# Side-chain changes in a minibinder for an SKP1-like protein

The starting design is a 64-residue minibinder that lays two helices against a mostly helical site on S-phase kinase-associated protein 1-like, from the pseudoobscura subgroup. All structures and binding outcomes here are computed predictions, not measurements.

Target sequence: MQGIALESSDGEVFVVDVKVVNFSKVLRTMLQSSWLVDDGKPVVLSNITGAILRMVLDWIKYHQDDPQDTEAAEKSSELQEWDANFVNVDQDTLFKLIMAAYFLKIKGLVDVTCKAVANSIKGKTTAELREMFNLNEKNASA

Starting design: NNFKFEALLYLFKEVIKYLSKDSKNAKESIMDFAEVLIDFFDLDEEEAEKLLSEVKEEVKKFLN

The two are predicted to dock like this:
Amino acid sequence: MQGIALESSDGEVFVVDVKVVNFSKVLRTMLQSSWLVDDGKPVVLSNITGAILRMVLDWIKYHQDDPQDTEAAEKSSELQEWDANFVNVDQDTLFKLIMAAYFLKIKGLVDVTCKAVANSIKGKTTAELREMFNLNEKNASA
Amino acid sequence: NNFKFEALLYLFKEVIKYLSKDSKNAKESIMDFAEVLIDFFDLDEEEAEKLLSEVKEEVKKFLN
């Protein structure tokens, strides 16, 4: 009862506290739909890998004890030390995290990750940006 | 791919909020970044043209 199962795009299953729906209207809606048509199977997040979903859930777990009024208010929009360390990751990971946060409508996580992007590109030349994204020798699998 | 484009546009709106309102440098950085992301996400020509057009319109709103 206290846990729900989420399945990533690559098949990894996470059993998490139901309170995670307080951070994501999308998860709440999907869970409600799954309850109506599913008999205990995981909620599938077909666009989020397990590595990224783990990061999303870690962020939620850290912030789950924040006050109820932490939306885009002054308390949660600053890049505190924990959040700064959380987003100190490579650019590929950071953008995947942004996409997941946006898809799930986790406003605080979107704000934190977008701040990280803005800070990383401030004052950079085009050549420096291409190096940061490994575009001098394109490594995209597509 | 429609979701990826929507997320990128939202990202630019948020990034513009956090960058300096000194329009010359901020605008160029934002446009340079948009072109880098086109390559990073392998957007096709149609997607790239639409993204750049939308970004230019958003920059006008926030920096003018």

On binder helix 1, F3, A7, Y10, L11, V15, Y18 and L19 cover a largely nonpolar strip that includes target F95, M99, Y102, C114, V117 and A118. Helix 2 sets F33, V36, L37, F40 and F41 against the surface around target F95, F133 and L135. Binder D39 and D42 form salt bridges with target R130 and K138, respectively.

Each trial changes the working design, meaning the best design so far.

## Trial 1: D32G

Q: Binder D32, in helix 2, rests against target T126 and hydrogen-bonds to it. How well does the design bind after D32G?

A: Probably better, and the change is kept. Glycine only grazes target T126 and L129, but binder N25, E28 and S29 gain hydrogen bonds to target G123, T126 and K124, respectively. Removing the side chain may let this region settle against the target backbone.

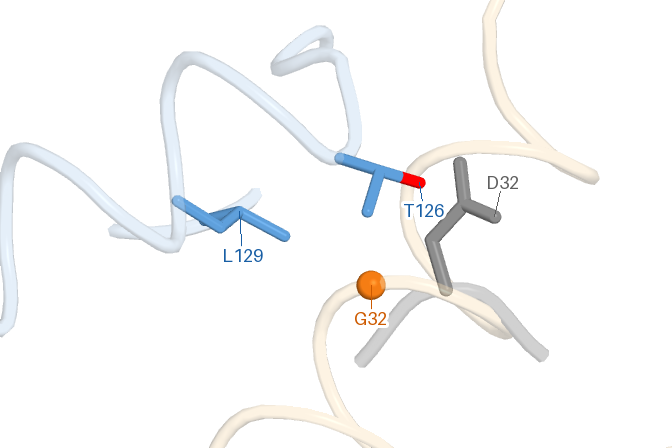
D32G beside target T126 and L129, with the old side chain gray, the new residue orange and target residues blue. The close-ups each come from a single predicted structure, whose polar contacts are dashed; a bond that most other predictions lack is treated as absent in the text.

## Trial 2: Y18S

Q: Binder Y18, in helix 1, lies against target C114, K115 and A118. Does Y18S raise, lower or preserve binding?

A: It lowers predicted binding, so Y18 stays. Serine just brushes target A118 and is probably too small to replace the ring's broad contact.

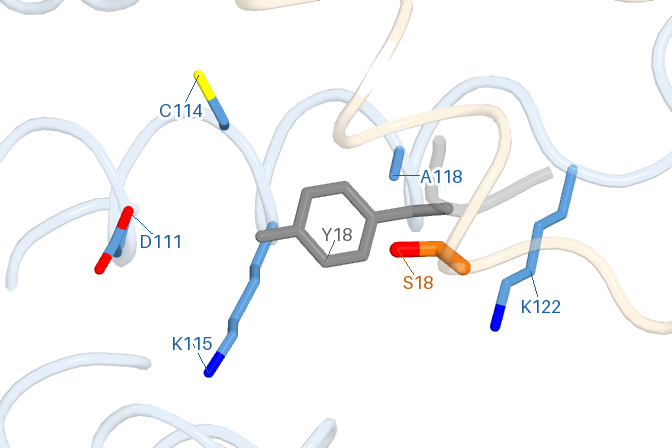
Y18S with target C114, K115, A118 and their neighbours.

## Trial 3: A7L

Q: Binder A7, in helix 1, touches target M99 and Y102. Would an A7L variant bind better or worse than the working design?

A: Neither: the prediction is about the same, and A7 stays. Leucine also reaches target I98, but binder L11 loses that contact, so the gains and losses may cancel.

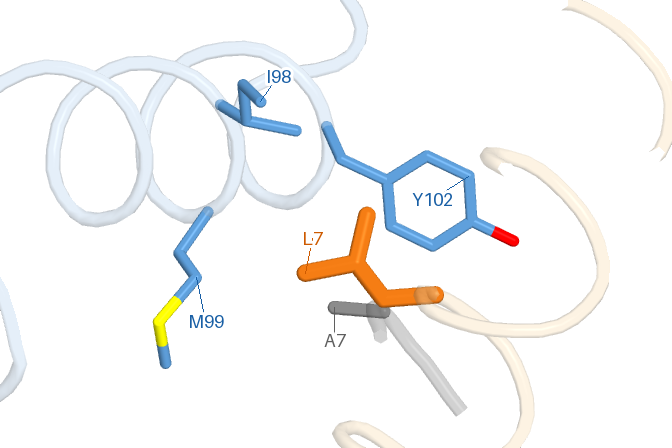
A7L with target I98, M99 and Y102.

## Trial 4: G32F

Q: Binder G32, in helix 2, scarcely meets target T126 and L129. Is G32F any cause for concern?

A: Yes, binding is predicted to worsen, and glycine stays. The ring contacts target L129, R130 and L135, but binder N25 and E28 lose their hydrogen bonds to the target. Like aspartate, phenylalanine may obstruct a close fit.

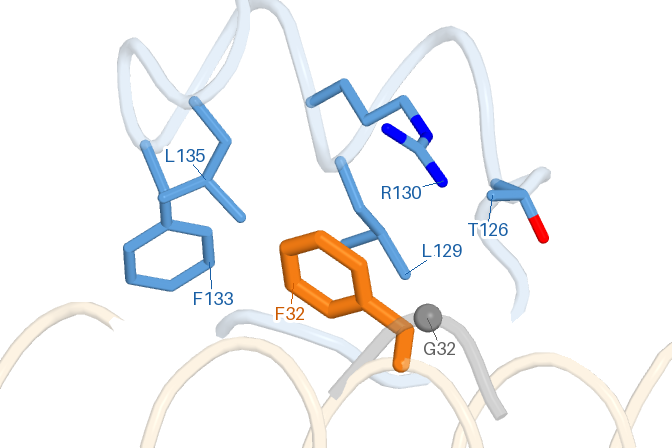
G32F among target T126, L129, R130, F133 and L135.

## Trial 5: S29T

Q: Binder S29, in helix 2, hydrogen-bonds to the backbone of target I121 and K124. Does S29T make a better binder?

A: Yes, according to the prediction, and it joins D32G in the working design. Threonine keeps the bond to target K124 and trades the other for packing against I121. Its extra methyl group plausibly suits that nonpolar neighbour, outweighing the loss of hydrogen bonds from binder N25 and E28.

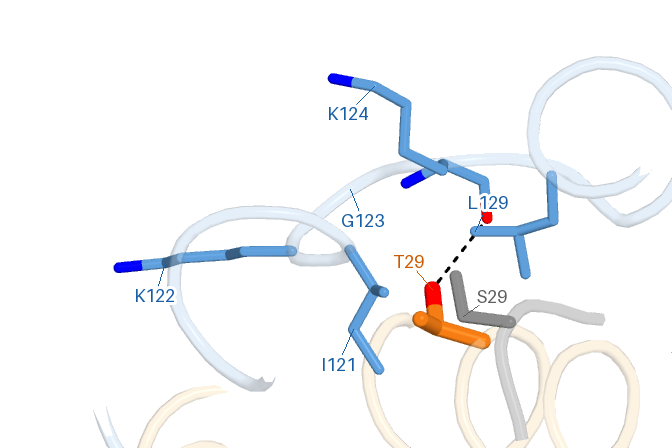
S29T with target I121, K122, G123, K124 and L129.

## Trial 6: K24D

Q: Binder K24 sits in a loop, with no lasting target contact. Would K24D be worth keeping for binding?

A: Not especially; predicted binding barely changes, and K24 stays. Aspartate does not engage the target either, which probably explains why reversing the charge matters little.

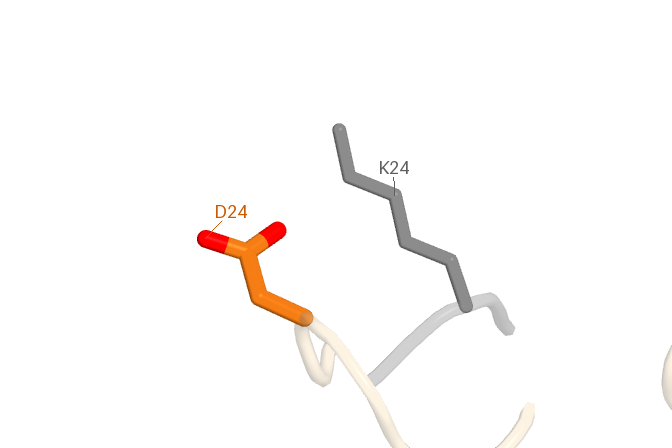
K24D, with the old binder overlaid on the new pose and no target residue near enough to draw.

## Trial 7: E6A

Q: Binder E6, in helix 1, lightly touches target Y102. After E6A, how well does the design bind?

A: Probably about as well as before, so E6 remains. Alanine makes similarly faint contact, suggesting that glutamate contributes little in this design.

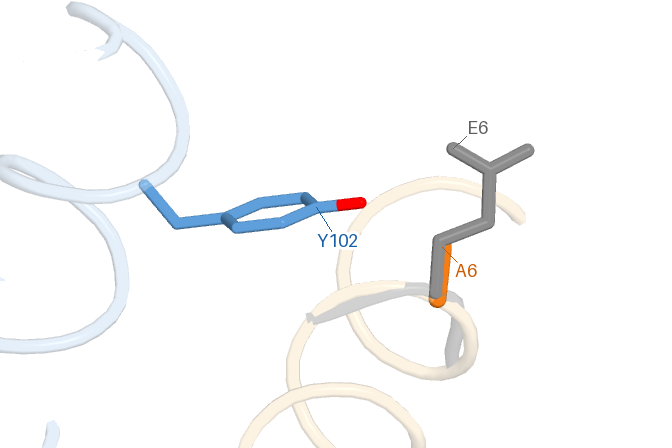
E6A beside target Y102.

## Trial 8: L11D

Q: Binder L11, in helix 1, nestles among target F95, I98, C114 and V117. Does L11D raise, lower or preserve binding?

A: It lowers modelled binding, and leucine stays. Of those partners, aspartate retains only I98. Placing a charge in these nonpolar surroundings is probably costly, and new hydrogen bonds from binder K21 and D22 do not make up for it.

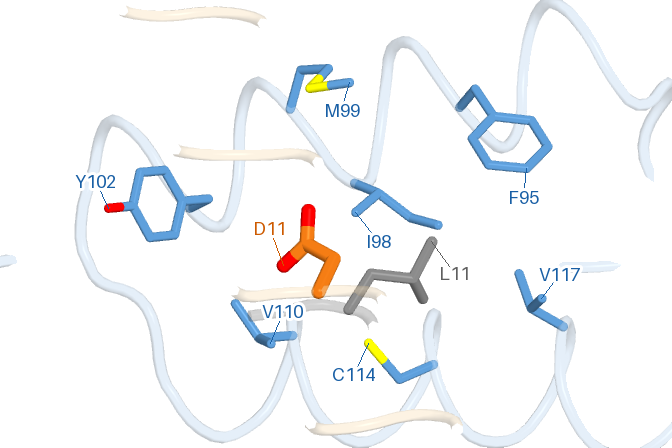
L11D with nearby target residues, including F95, I98, C114 and V117.

## Trial 9: A7V

Q: Binder A7, in helix 1, still rests on target M99 and Y102. If I order A7V, should I expect better or worse binding?

A: Better; predicted binding improves, and A7V is carried forward. Valine has the same partners, while binder F3 gains contact with target M99 and binder E6 hydrogen-bonds to target Y102. Its compact branch may fill the space more neatly than alanine or the longer leucine.

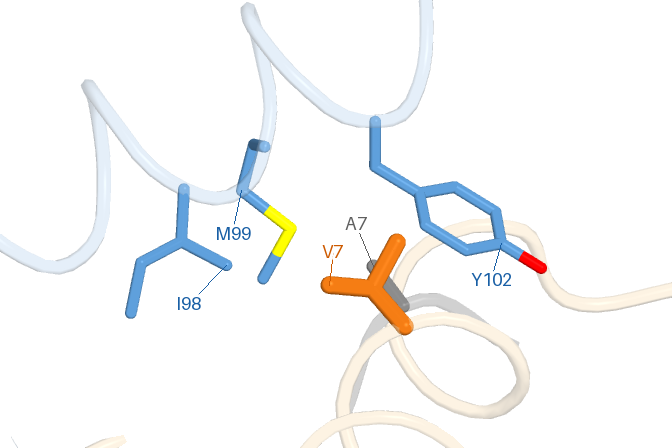
A7V with target I98, M99 and Y102.

## Trial 10: F41V

Q: Binder F41, in helix 2, presses against target F95 and M99. Is F41V any cause for concern?

A: Yes, binding is expected to weaken, so F41 stays. Valine still meets target F95 but no longer M99, and binder L37 loses target F133. The ring's reach probably helps span this nonpolar patch.

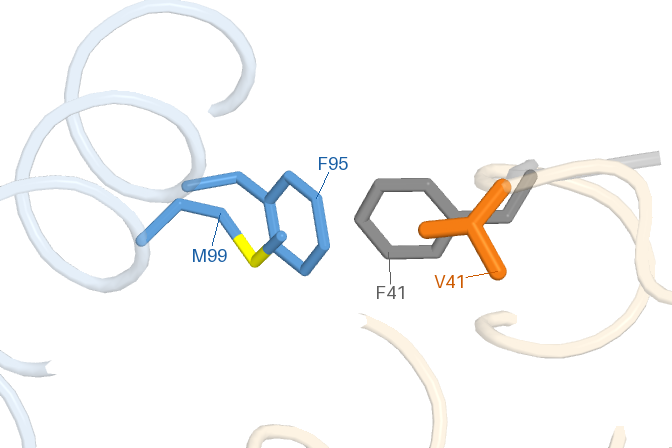
F41V beside target F95 and M99.

## Trial 11: D39E

Q: Binder D39, in helix 2, forms a salt bridge with target R130 and touches L135. Does D39E make a better binder?

A: No, it is predicted to be much the same, and D39 stays. Glutamate keeps both contacts and adds a backbone hydrogen bond to target K138. Either acid seems able to pair with the arginine.

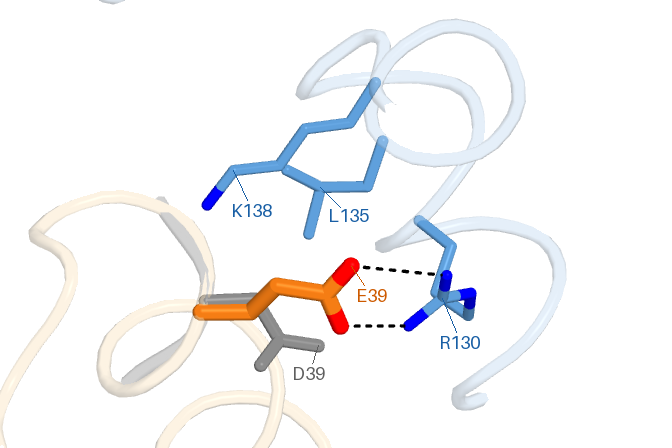
D39E with target R130, L135 and K138.

## Trial 12: D22S

Q: Binder D22, in helix 1, skims target S77 and K122. Would D22S be worth adopting?

A: Not especially; computed binding hardly moves, and D22 stays. Serine only brushes target K122, so this position appears peripheral.

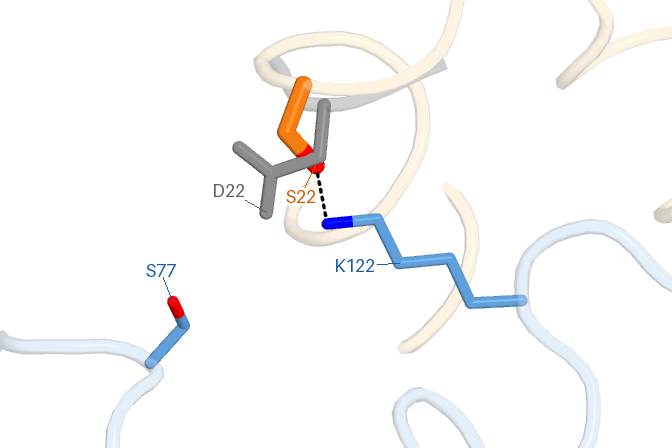
D22S near target S77 and K122.

## Trial 13: F40Y

Q: Binder F40, in helix 2, contacts target Q91 and F133. How well does the design bind after F40Y?

A: Probably about as well, so F40 remains. Tyrosine hydrogen-bonds to target D92, lies against F95, F133 and L135, and has a backbone hydrogen bond with K138. These gains may be offset by the cost of taking its hydroxyl out of water and by binder F41 losing target M99.

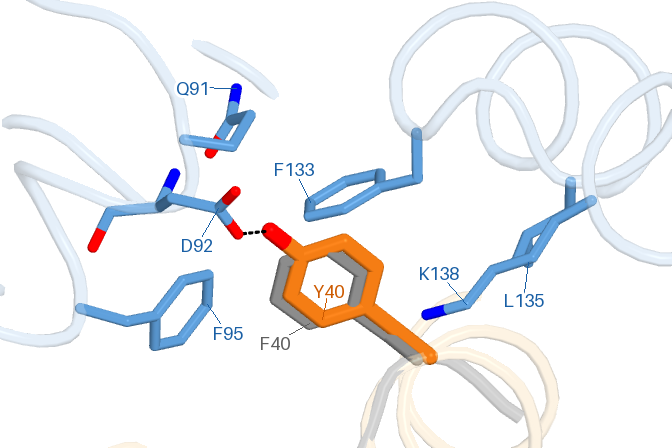
F40Y among target Q91, D92, F95, F133, L135 and K138.

## Trial 14: K21Q

Q: Binder K21, in helix 1, just reaches target K75. Does K21Q raise, lower or preserve binding?

A: It preserves predicted binding, and K21 stays. Neutral glutamine settles against target K75, but this edge contact seems to count for little.

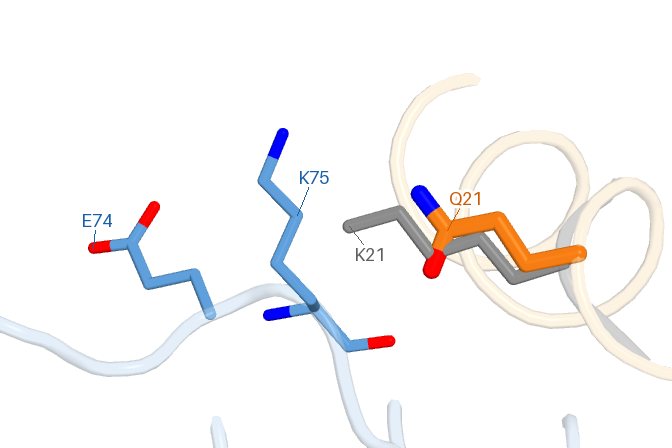
K21Q beside target E74 and K75.

## Trial 15: V7I

Q: Binder V7, in helix 1, sits against target M99 and Y102. Would V7I bind better or worse than the working design?

A: Worse; predicted binding drops, and valine stays. Isoleucine keeps both partners, but binder F3 loses target M99 and binder Y10 loses target C114. Like leucine, it may be long enough to disturb its neighbours' packing.

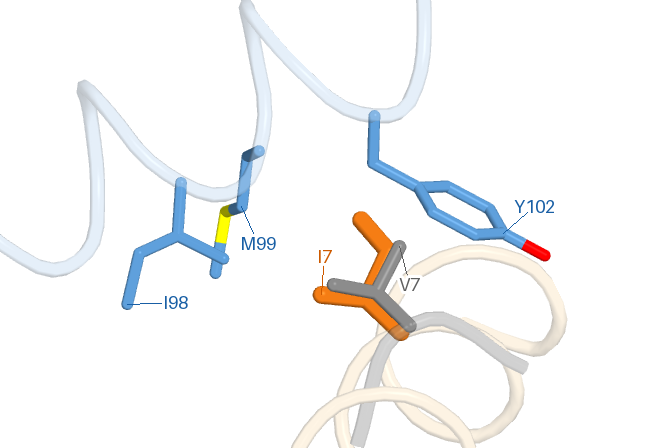
V7I with target I98, M99 and Y102.

## Trial 16: Y18F

Q: Binder Y18, in helix 1, now contacts target S76, S77, C114, K115 and A118. Is Y18F any cause for concern?

A: No, it is predicted to leave binding alone, and Y18 stays. Phenylalanine gives up the two serines but keeps the other partners. Taken with Y18S, this suggests that the ring matters more than the hydroxyl.

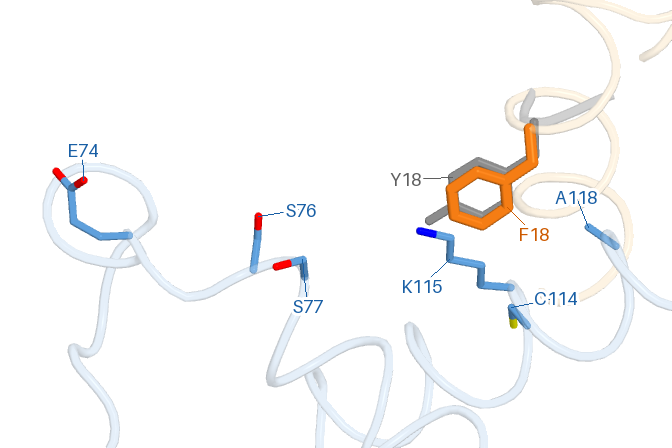
Y18F with target E74, S76, S77, C114, K115 and A118.

## The final design: A7V/S29T/D32G

The best design carries A7V/S29T/D32G. It is predicted to bind far better than the starting design, and its interface is modelled with confidence.

Final sequence: NNFKFEVLLYLFKEVIKYLSKDSKNAKETIMGFAEVLIDFFDLDEEEAEKLLSEVKEEVKKFLN

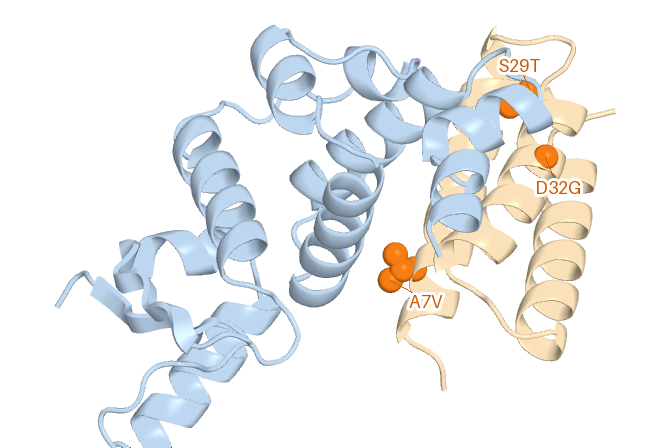
The final complex, with the target pale blue, the binder pale orange and the changed side chains as orange spheres.

## What this target wants from a binder

The predictions favor a nonpolar face spread across both binder helices. That means leucine at 11 among target F95, I98, C114 and V117, an aromatic ring at 18 over target C114, K115 and A118, and phenylalanine at 41 across target F95 and M99.

They also favor compact residues at three binder positions: valine at 7, glycine at 32, and threonine at 29, which combines packing with a hydrogen bond to the target backbone. Either acid serves at 39, and phenylalanine or tyrosine at 40. The changes tried at 6, 21, 22 and 24 make little predicted difference.

On the same evidence, avoid aspartate at 11, small side chains at 18 or 41, bulk at 32, and going beyond valine's size at 7. New contacts at one position can come at the expense of those around it.